Student: How can a nanobody grip a surface that mixes greasy side chains with charged ones? Covering the first sheds water favorably, but burying the second is costly without a polar partner.

Tutor: That is the problem posed by this site on a surface antigen domain-containing protein from Pseudomonadota. All structures and binding outcomes here are computed, and none is measured.

Student: The target sequence is: MRAVEFATIAAIVMVSIAPSAYSQALGFMDYSPIAYYTTEDNRIADEAGLDALDNYADMTVRKWSNPATGASGTITPLETYSNEAGHTCRKARAIDRTTSPPLQGQFTFHLCKDPEKGWQFVKKK

The starting nanobody is: QVQLVESGGGLVQAEGSLRLSCLVSGDISRTLIMGWYRQAPGKQREFVARIAFDGEINYADSVRGRFTISKDNSKKTLYLQMGSLQPEDTAVYYCRLQTFGSYWGQGTQVTVSS

Modelled complex:
Amino acid sequence: MRAVEFATIAAIVMVSIAPSAYSQALGFMDYSPIAYYTTEDNRIADEAGLDALDNYADMTVRKWSNPATGASGTITPLETYSNEAGHTCRKARAIDRTTSPPLQGQFTFHLCKDPEKGWQFVKKK
Amino acid sequence: QVQLVESGGGLVQAEGSLRLSCLVSGDISRTLIMGWYRQAPGKQREFVARIAFDGEINYADSVRGRFTISKDNSKKTLYLQMGSLQPEDTAVYYCRLQTFGSYWGQGTQVTVSS
Repeated sequence: MRAVEFATIAAIVMVSIAPSAYSQALGFMDYSPIAYYTTEDNRIADEAGLDALDNYADMTVRKWSNPATGASGTITPLETYSNEAGHTCRKARAIDRTTSPPLQGQFTFHLCKDPEKGWQFVKKK
Repeated sequence: QVQLVESGGGLVQAEGSLRLSCLVSGDISRTLIMGWYRQAPGKQREFVARIAFDGEINYADSVRGRFTISKDNSKKTLYLQMGSLQPEDTAVYYCRLQTFGSYWGQGTQVTVSS
């Protein structure tokens, strides 16, 4: 059987996550800086995340850091829209960094604010 | 504050079964992933199974077909049913809940003898 030779393909950077593969696309977070956060790192990061979603304009960076551990990151709302139920939704980007081990990761999420449950992760609009 | 407590680990012979439980307390409204990870002595922690916020499930290749992840939202409990256990499954198993941060349980030891 002869192998079909594929032409060299120009690299196309596609930042798109299919809905059916969303959990698999999130799997790279298993090895991200977030996995190494201490309890205090988690509190600081969660506080920053909620603050960014509630109070920051699109394209405005919310920074956070924990000098005790060297962990740091940002959360940036990128787009604000409404879902079919009329709830406010936001696309956001998180950047996370640790120094021990020295890791960095970047993730993009969508969240909608449920009147009773607060901000909830959702699939793309 | 989120807390995770694993239980159900122990010593079992090869081809045996165990069911791990992870009780979650605190606010889980911003949960992206719930999952199980494991760390054998001298090795890096590795992924075992996860459930995403939308219900989609993934397994590591080494456990697919033998392990089943599930959850009970009313009990705030994550489960790992482990069947056909082998000595290489010996590890400390950790429950994880991912938000903007990442919360881990203390781990539960699973030991599989030949």

Numbering runs sequentially along each chain, not by an antibody scheme. Every mutation is in the binder, and each candidate is compared with the baseline, the best design so far. What does Y103->P do?

Tutor: It is predicted to bind far worse. In the binder's CDR3 loop, Y103 rests against target N42 and hydrogen-bonds to target D46, both on a helix. With proline, no reliable complex emerges. Losing the ring and hydroxyl while constraining the backbone may be too much.

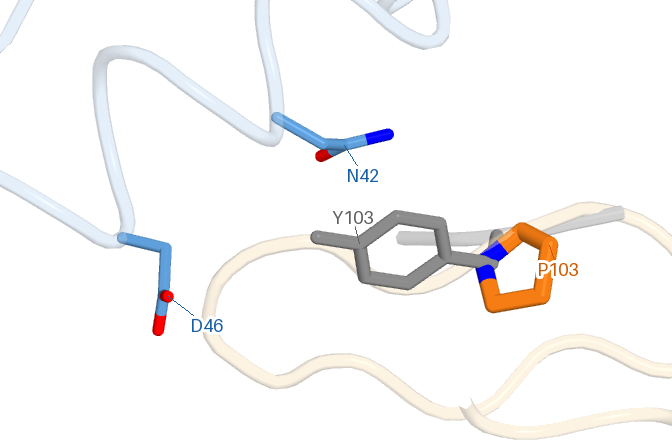
Y103->P near target N42 and D46, with the old side chain gray, the new one orange and target residues blue. Each close-up shows one of several predicted models, with close polar atoms joined by dashes; a bond that most other predictions lack is treated as absent in the text.

Student: What about R30->K, D54->N and E56->P together?

Tutor: That candidate ranks far lower. In the baseline, CDR1's R30 lies against target L50 and W119. In CDR2, D54 forms a salt bridge with target K123, while E56 only grazes target S23. Asparagine cannot supply that charge, but the new binding position is uncertain, and no single mutation can be blamed.

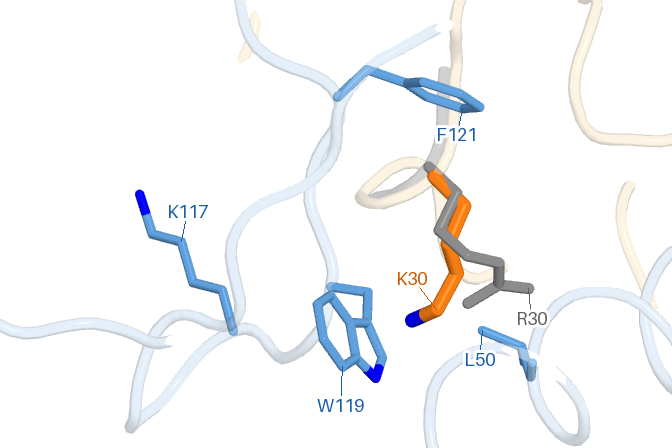
R30->K with target L50, K117, W119 and F121.

Student: And S29->T, in CDR1?

Tutor: It is predicted to be harmless, with no real gain, so serine stays. Either residue hydrogen-bonds to target Q120 through its backbone, which probably explains why an extra methyl matters little.

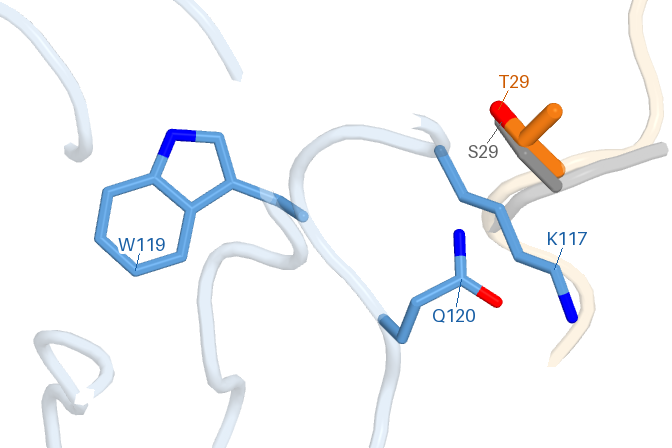
S29->T with target K117, W119 and Q120.

Student: How does G101->I fare in CDR3?

Tutor: It makes a far poorer predicted binder. The glycine backbone hydrogen-bonds to target D46, whereas the isoleucine version finds no dependable placement. I infer that a branched side chain crowds this close approach to the helix or disfavors the loop's shape.

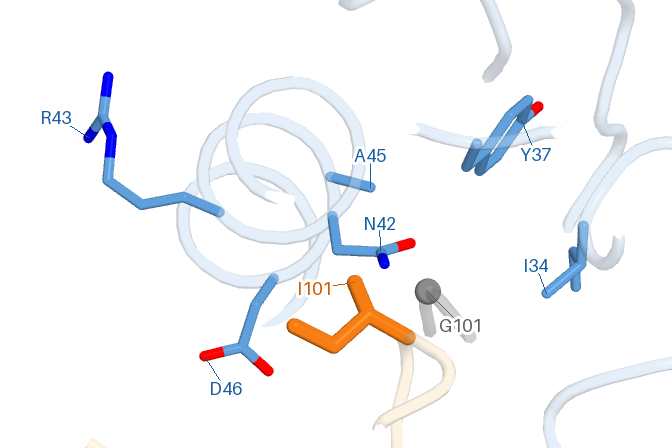
G101->I with target I34, Y37, N42, R43, A45 and D46.

Student: Suppose we combine R50->K, D54->Q and Y103->D.

Tutor: Expect that to hurt badly. CDR2's R50 normally pairs with target D30, and lysine keeps the charge with a different reach. Glutamine removes the charge facing target K123, and D103 would put an acid near target D46. Any of these could contribute, since the complex cannot be modelled with confidence.

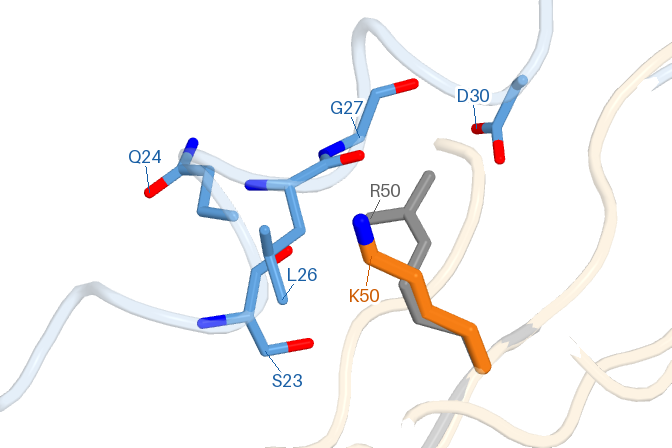
R50->K, laid onto the baseline's pose, with target S23, Q24, L26, G27 and D30.

Student: What happens with R50->N, E56->H and F100->V?

Tutor: The ranking drops sharply. CDR3's F100 normally packs against target D46, G49, L53 and I75, and valine offers much less surface. N50 also cannot form the salt bridge to target D30. Without a trustworthy structure, I cannot separate those effects from the histidine's.

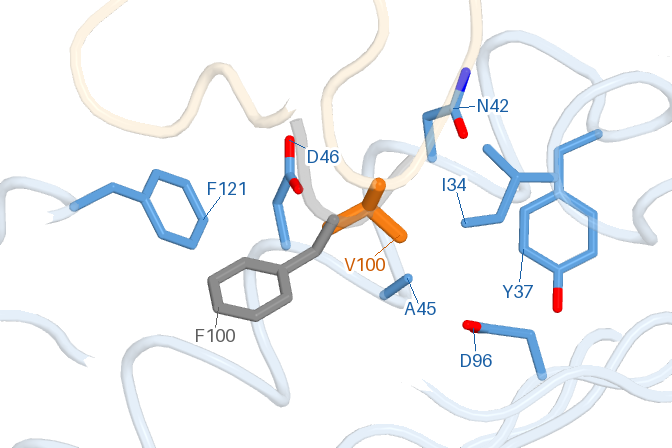
F100->V with target I34, Y37, N42, A45, D46, D96 and F121.

Student: And R50->Y, F100->M and Y103->H?

Tutor: This combination is predicted to bind far worse, and its placement is unresolved. Methionine is greasy but lacks phenylalanine's flat ring, Y50 has no charge for target D30, and histidine may not reach target D46. Their individual costs are unknown.

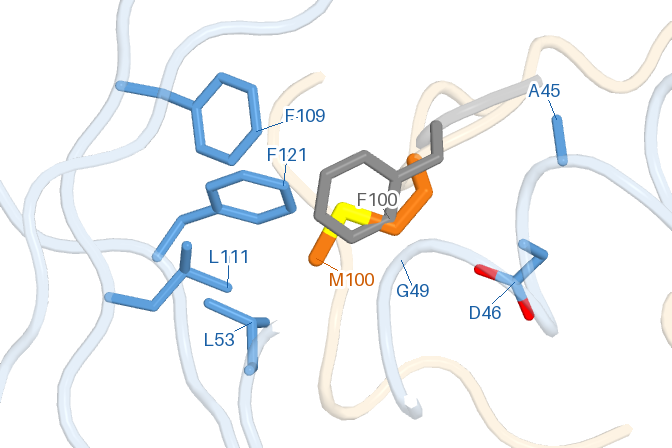
F100->M with target A45, D46, G49, L53, F109, L111 and F121.

Student: What does A52->M do in CDR2?

Tutor: It gives a better predicted binder and becomes the baseline. Neither residue touches the target consistently, and framework F47 loses its packing against target D30. The contacts do not explain the gain.

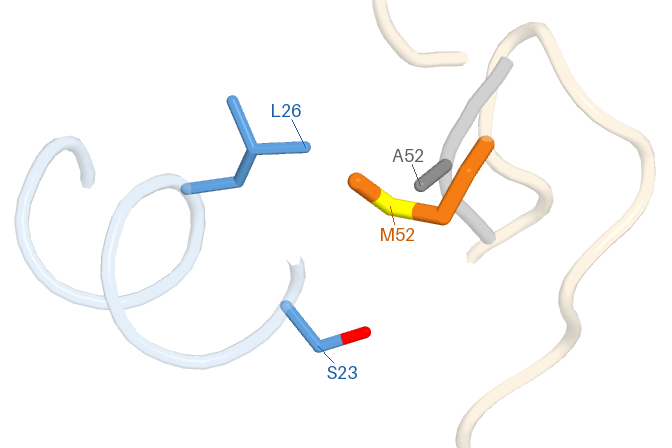
A52->M with target S23 and L26.

Student: With M52 in place, how do N58->H, S102->T and Y103->A do?

Tutor: They rank far lower. In CDR2, H58 loses a faint contact with target S23. In CDR3, T102 keeps serine's packing on target I34 and backbone bond to target N42. A103, however, only brushes target N42 and loses tyrosine's packing and hydrogen bond with target D46.

Binder F100 also loses its backbone bond to target D46. New contacts, including a salt bridge from binder R30 to that aspartate, apparently do not compensate. I suspect the missing tyrosine, though it is not isolated here.

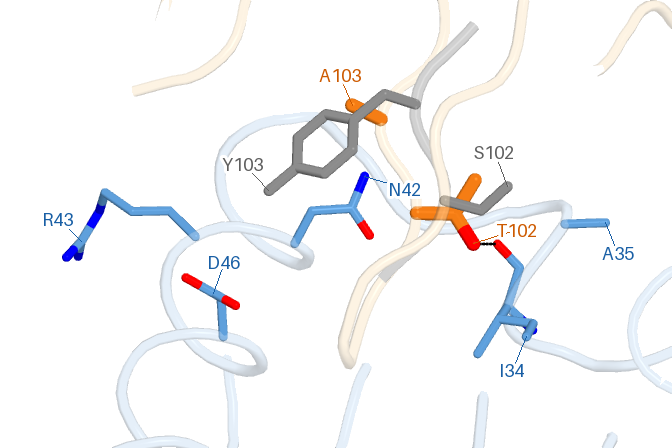
S102->T and Y103->A with target I34, A35, N42, R43 and D46.

Student: What about D54->A alone?

Tutor: It is predicted to be very harmful. Aspartate packs against target K123 and pairs with its charge, while alanine hardly reaches it. This single mutation suggests that the salt bridge matters, consistent with the earlier candidates carrying asparagine or glutamine here.

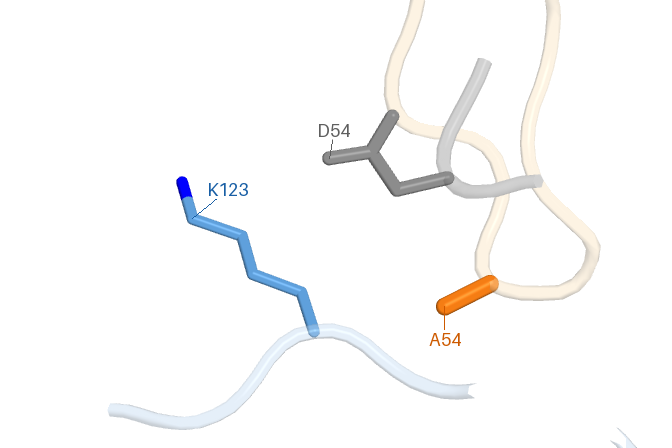
D54->A with target K123.

Student: And S102->A?

Tutor: That is predicted to bind far better, and the baseline now carries A102 alongside M52. The backbone bond to target N42 survives, although packing on target I34 weakens. Elsewhere, binder S29 gains contact with target G118 and binder R30 forms a salt bridge with target D46.

There are losses too: binder R30's packing on target W119, binder Q98's on target I34, and binder F100's backbone bond to target D46. Removing a hydroxyl beside greasy target I34 may help, but these mixed changes do not settle the cause.

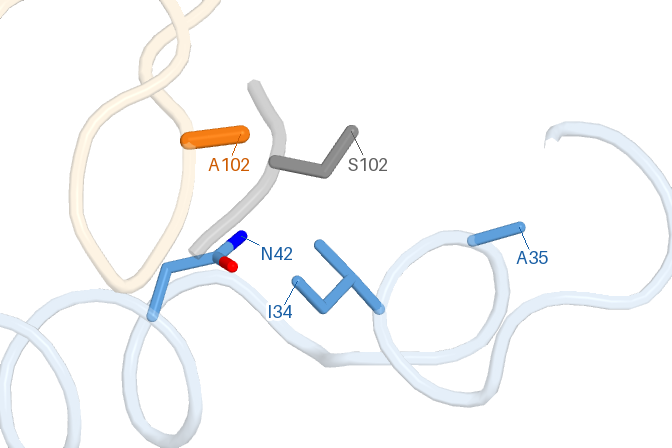
S102->A with target I34, A35 and N42.

Student: How about R30->V, I33->S and Q98->E?

Tutor: The trio ranks higher, and all three join the baseline. V30 gives up arginine's salt bridge to target D46, its contact with target L50 and its backbone bond to target W119. It instead packs against target W119 and F121, aromatic partners suited to a nonpolar side chain. In CDR1, S33 loses isoleucine's contact with target M29, while CDR3's E98 settles against target I34, which glutamine only skimmed.

The binder also shifts. Its S29 trades target G118 for L50, and its F100 meets target A45 and regains the backbone bond to target D46. The credit belongs to the combination.

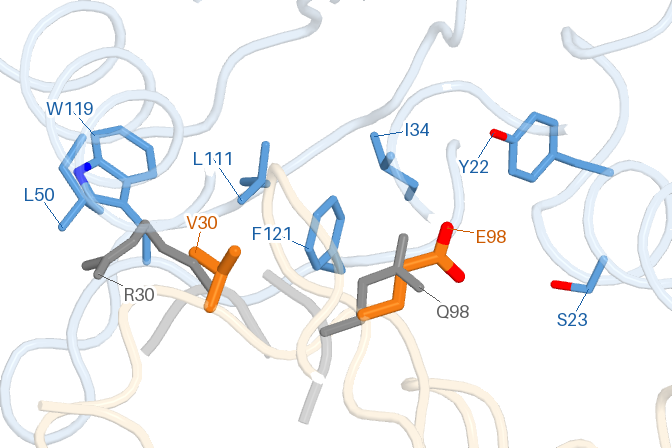
R30->V and Q98->E with target Y22, S23, I34, L50, L111, W119 and F121.

Student: On that baseline, what does G101->W do?

Tutor: It is expected to hurt severely. Glycine sits in light contact with target I34, Y37, N42 and D46, but tryptophan yields no convincing complex. As with isoleucine, the apparent gap probably cannot take a bulky side chain.

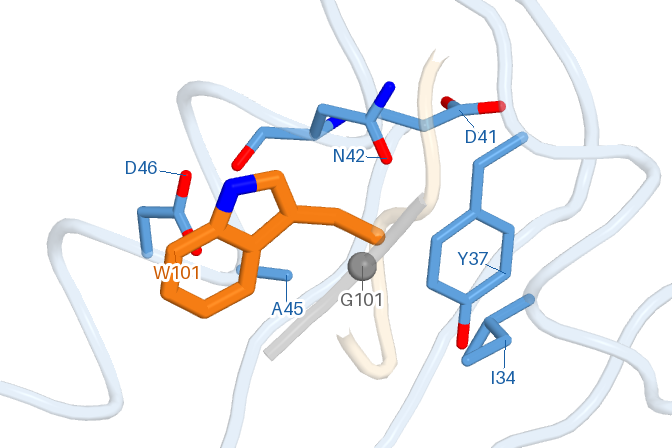
G101->W, laid onto the baseline's pose, with target I34, Y37, D41, N42, A45 and D46.

Student: And G101->V with A102->S and Y103->N?

Tutor: Together they make a far poorer predicted binder, with no well-defined placement. Valine adds branching beside the target helix, serine restores the hydroxyl near target I34, and asparagine replaces the tyrosine that reaches target N42 and D46. Each echoes an earlier result, but their shares cannot be separated.

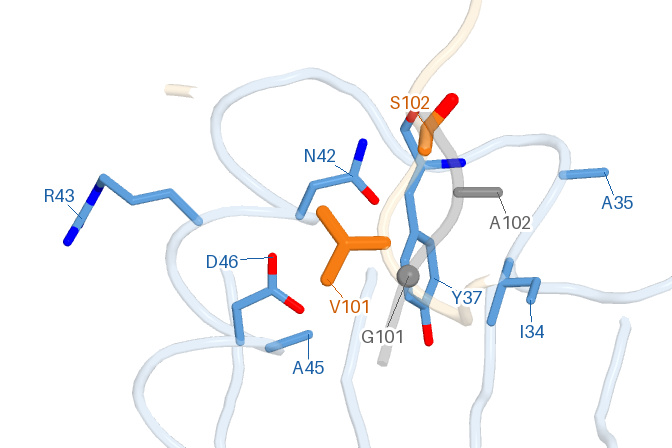
A102->S and G101->V, laid onto the baseline's pose, with target I34, A35, Y37, N42, R43, A45 and D46.

Student: What about A102->L?

Tutor: It ranks about level, so alanine stays. Leucine keeps the packing on target I34 that alanine has in this baseline, retains the backbone bond to target N42, and reaches target A35. But the binder shifts, losing its L32 contact with target F107 and its framework W104 bond to the backbone of target A35. The gains and losses may cancel.

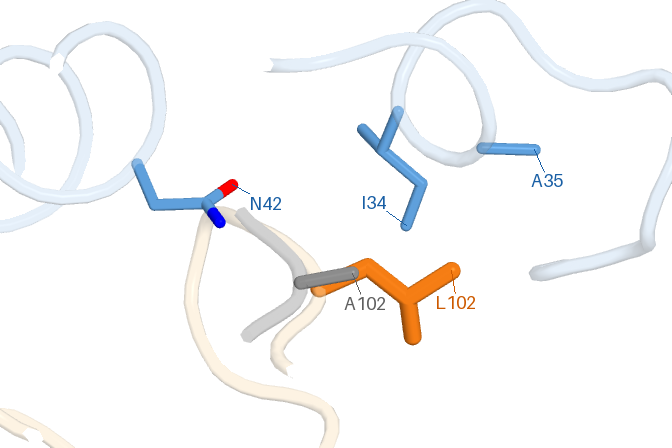
A102->L with target I34, A35 and N42.

Student: And L32->V, in CDR1?

Tutor: It is predicted to bind worse. Leucine spans target F107 and F121, both on strands, whereas the shorter valine reaches only F121. Binder W104 also loses its bond to target A35. Reach seems to matter here as well as greasiness.

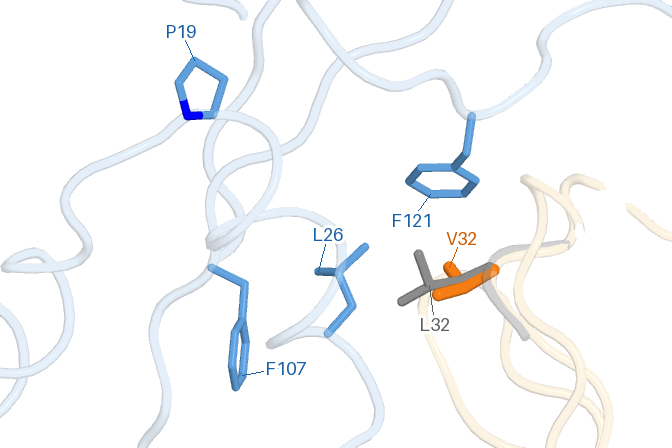
L32->V with target P19, L26, F107 and F121.

Student: Which design comes out best overall?

Tutor: The one carrying R30->V, I33->S, A52->M, Q98->E and S102->A. It ranks far above the start, and its interface is predicted with confidence.

Its sequence is: QVQLVESGGGLVQAEGSLRLSCLVSGDISVTLSMGWYRQAPGKQREFVARIMFDGEINYADSVRGRFTISKDNSKKTLYLQMGSLQPEDTAVYYCRLETFGAYWGQGTQVTVSS

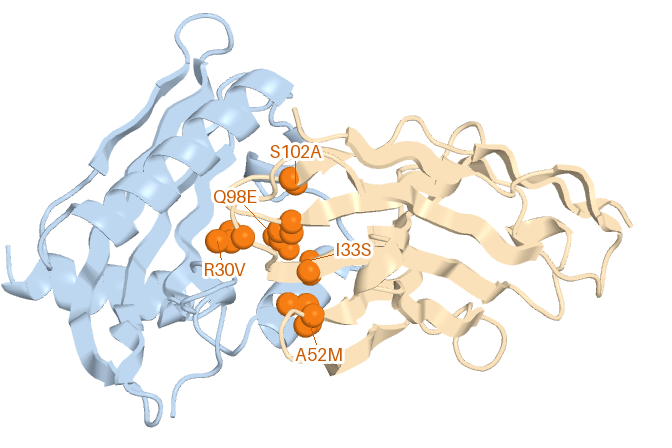
The whole final complex, with the target pale blue, the binder pale orange and side chains that differ from the start as orange spheres.

Student: So what does this target want from a binder?

Tutor: The predictions favor nonpolar cover for its aromatic strand residues. Binder V30 meets target W119 and F121, binder L32 reaches target F107 and F121, and binder F53 lies across target F121, V122 and K123. Beside that patch, they favor an acid at binder position 54 to pair with target K123.

Along the target's helices, they favor a close-fitting CDR3. Binder T99, Y103 and the F100 backbone hydrogen-bond to target D46, while the F100 ring packs against target A45, G49, L53 and F109. Position 101 does best as glycine, and position 102 accepts nonpolar alanine or leucine beside target I34. Binder M52 is favored for reasons that remain unclear.

They argue against bulk at binder position 101, a hydroxyl at 102, shortening L32, neutralizing D54 or replacing Y103. Keeping binder R50 and F100 is also prudent, though both are only ever changed alongside other residues.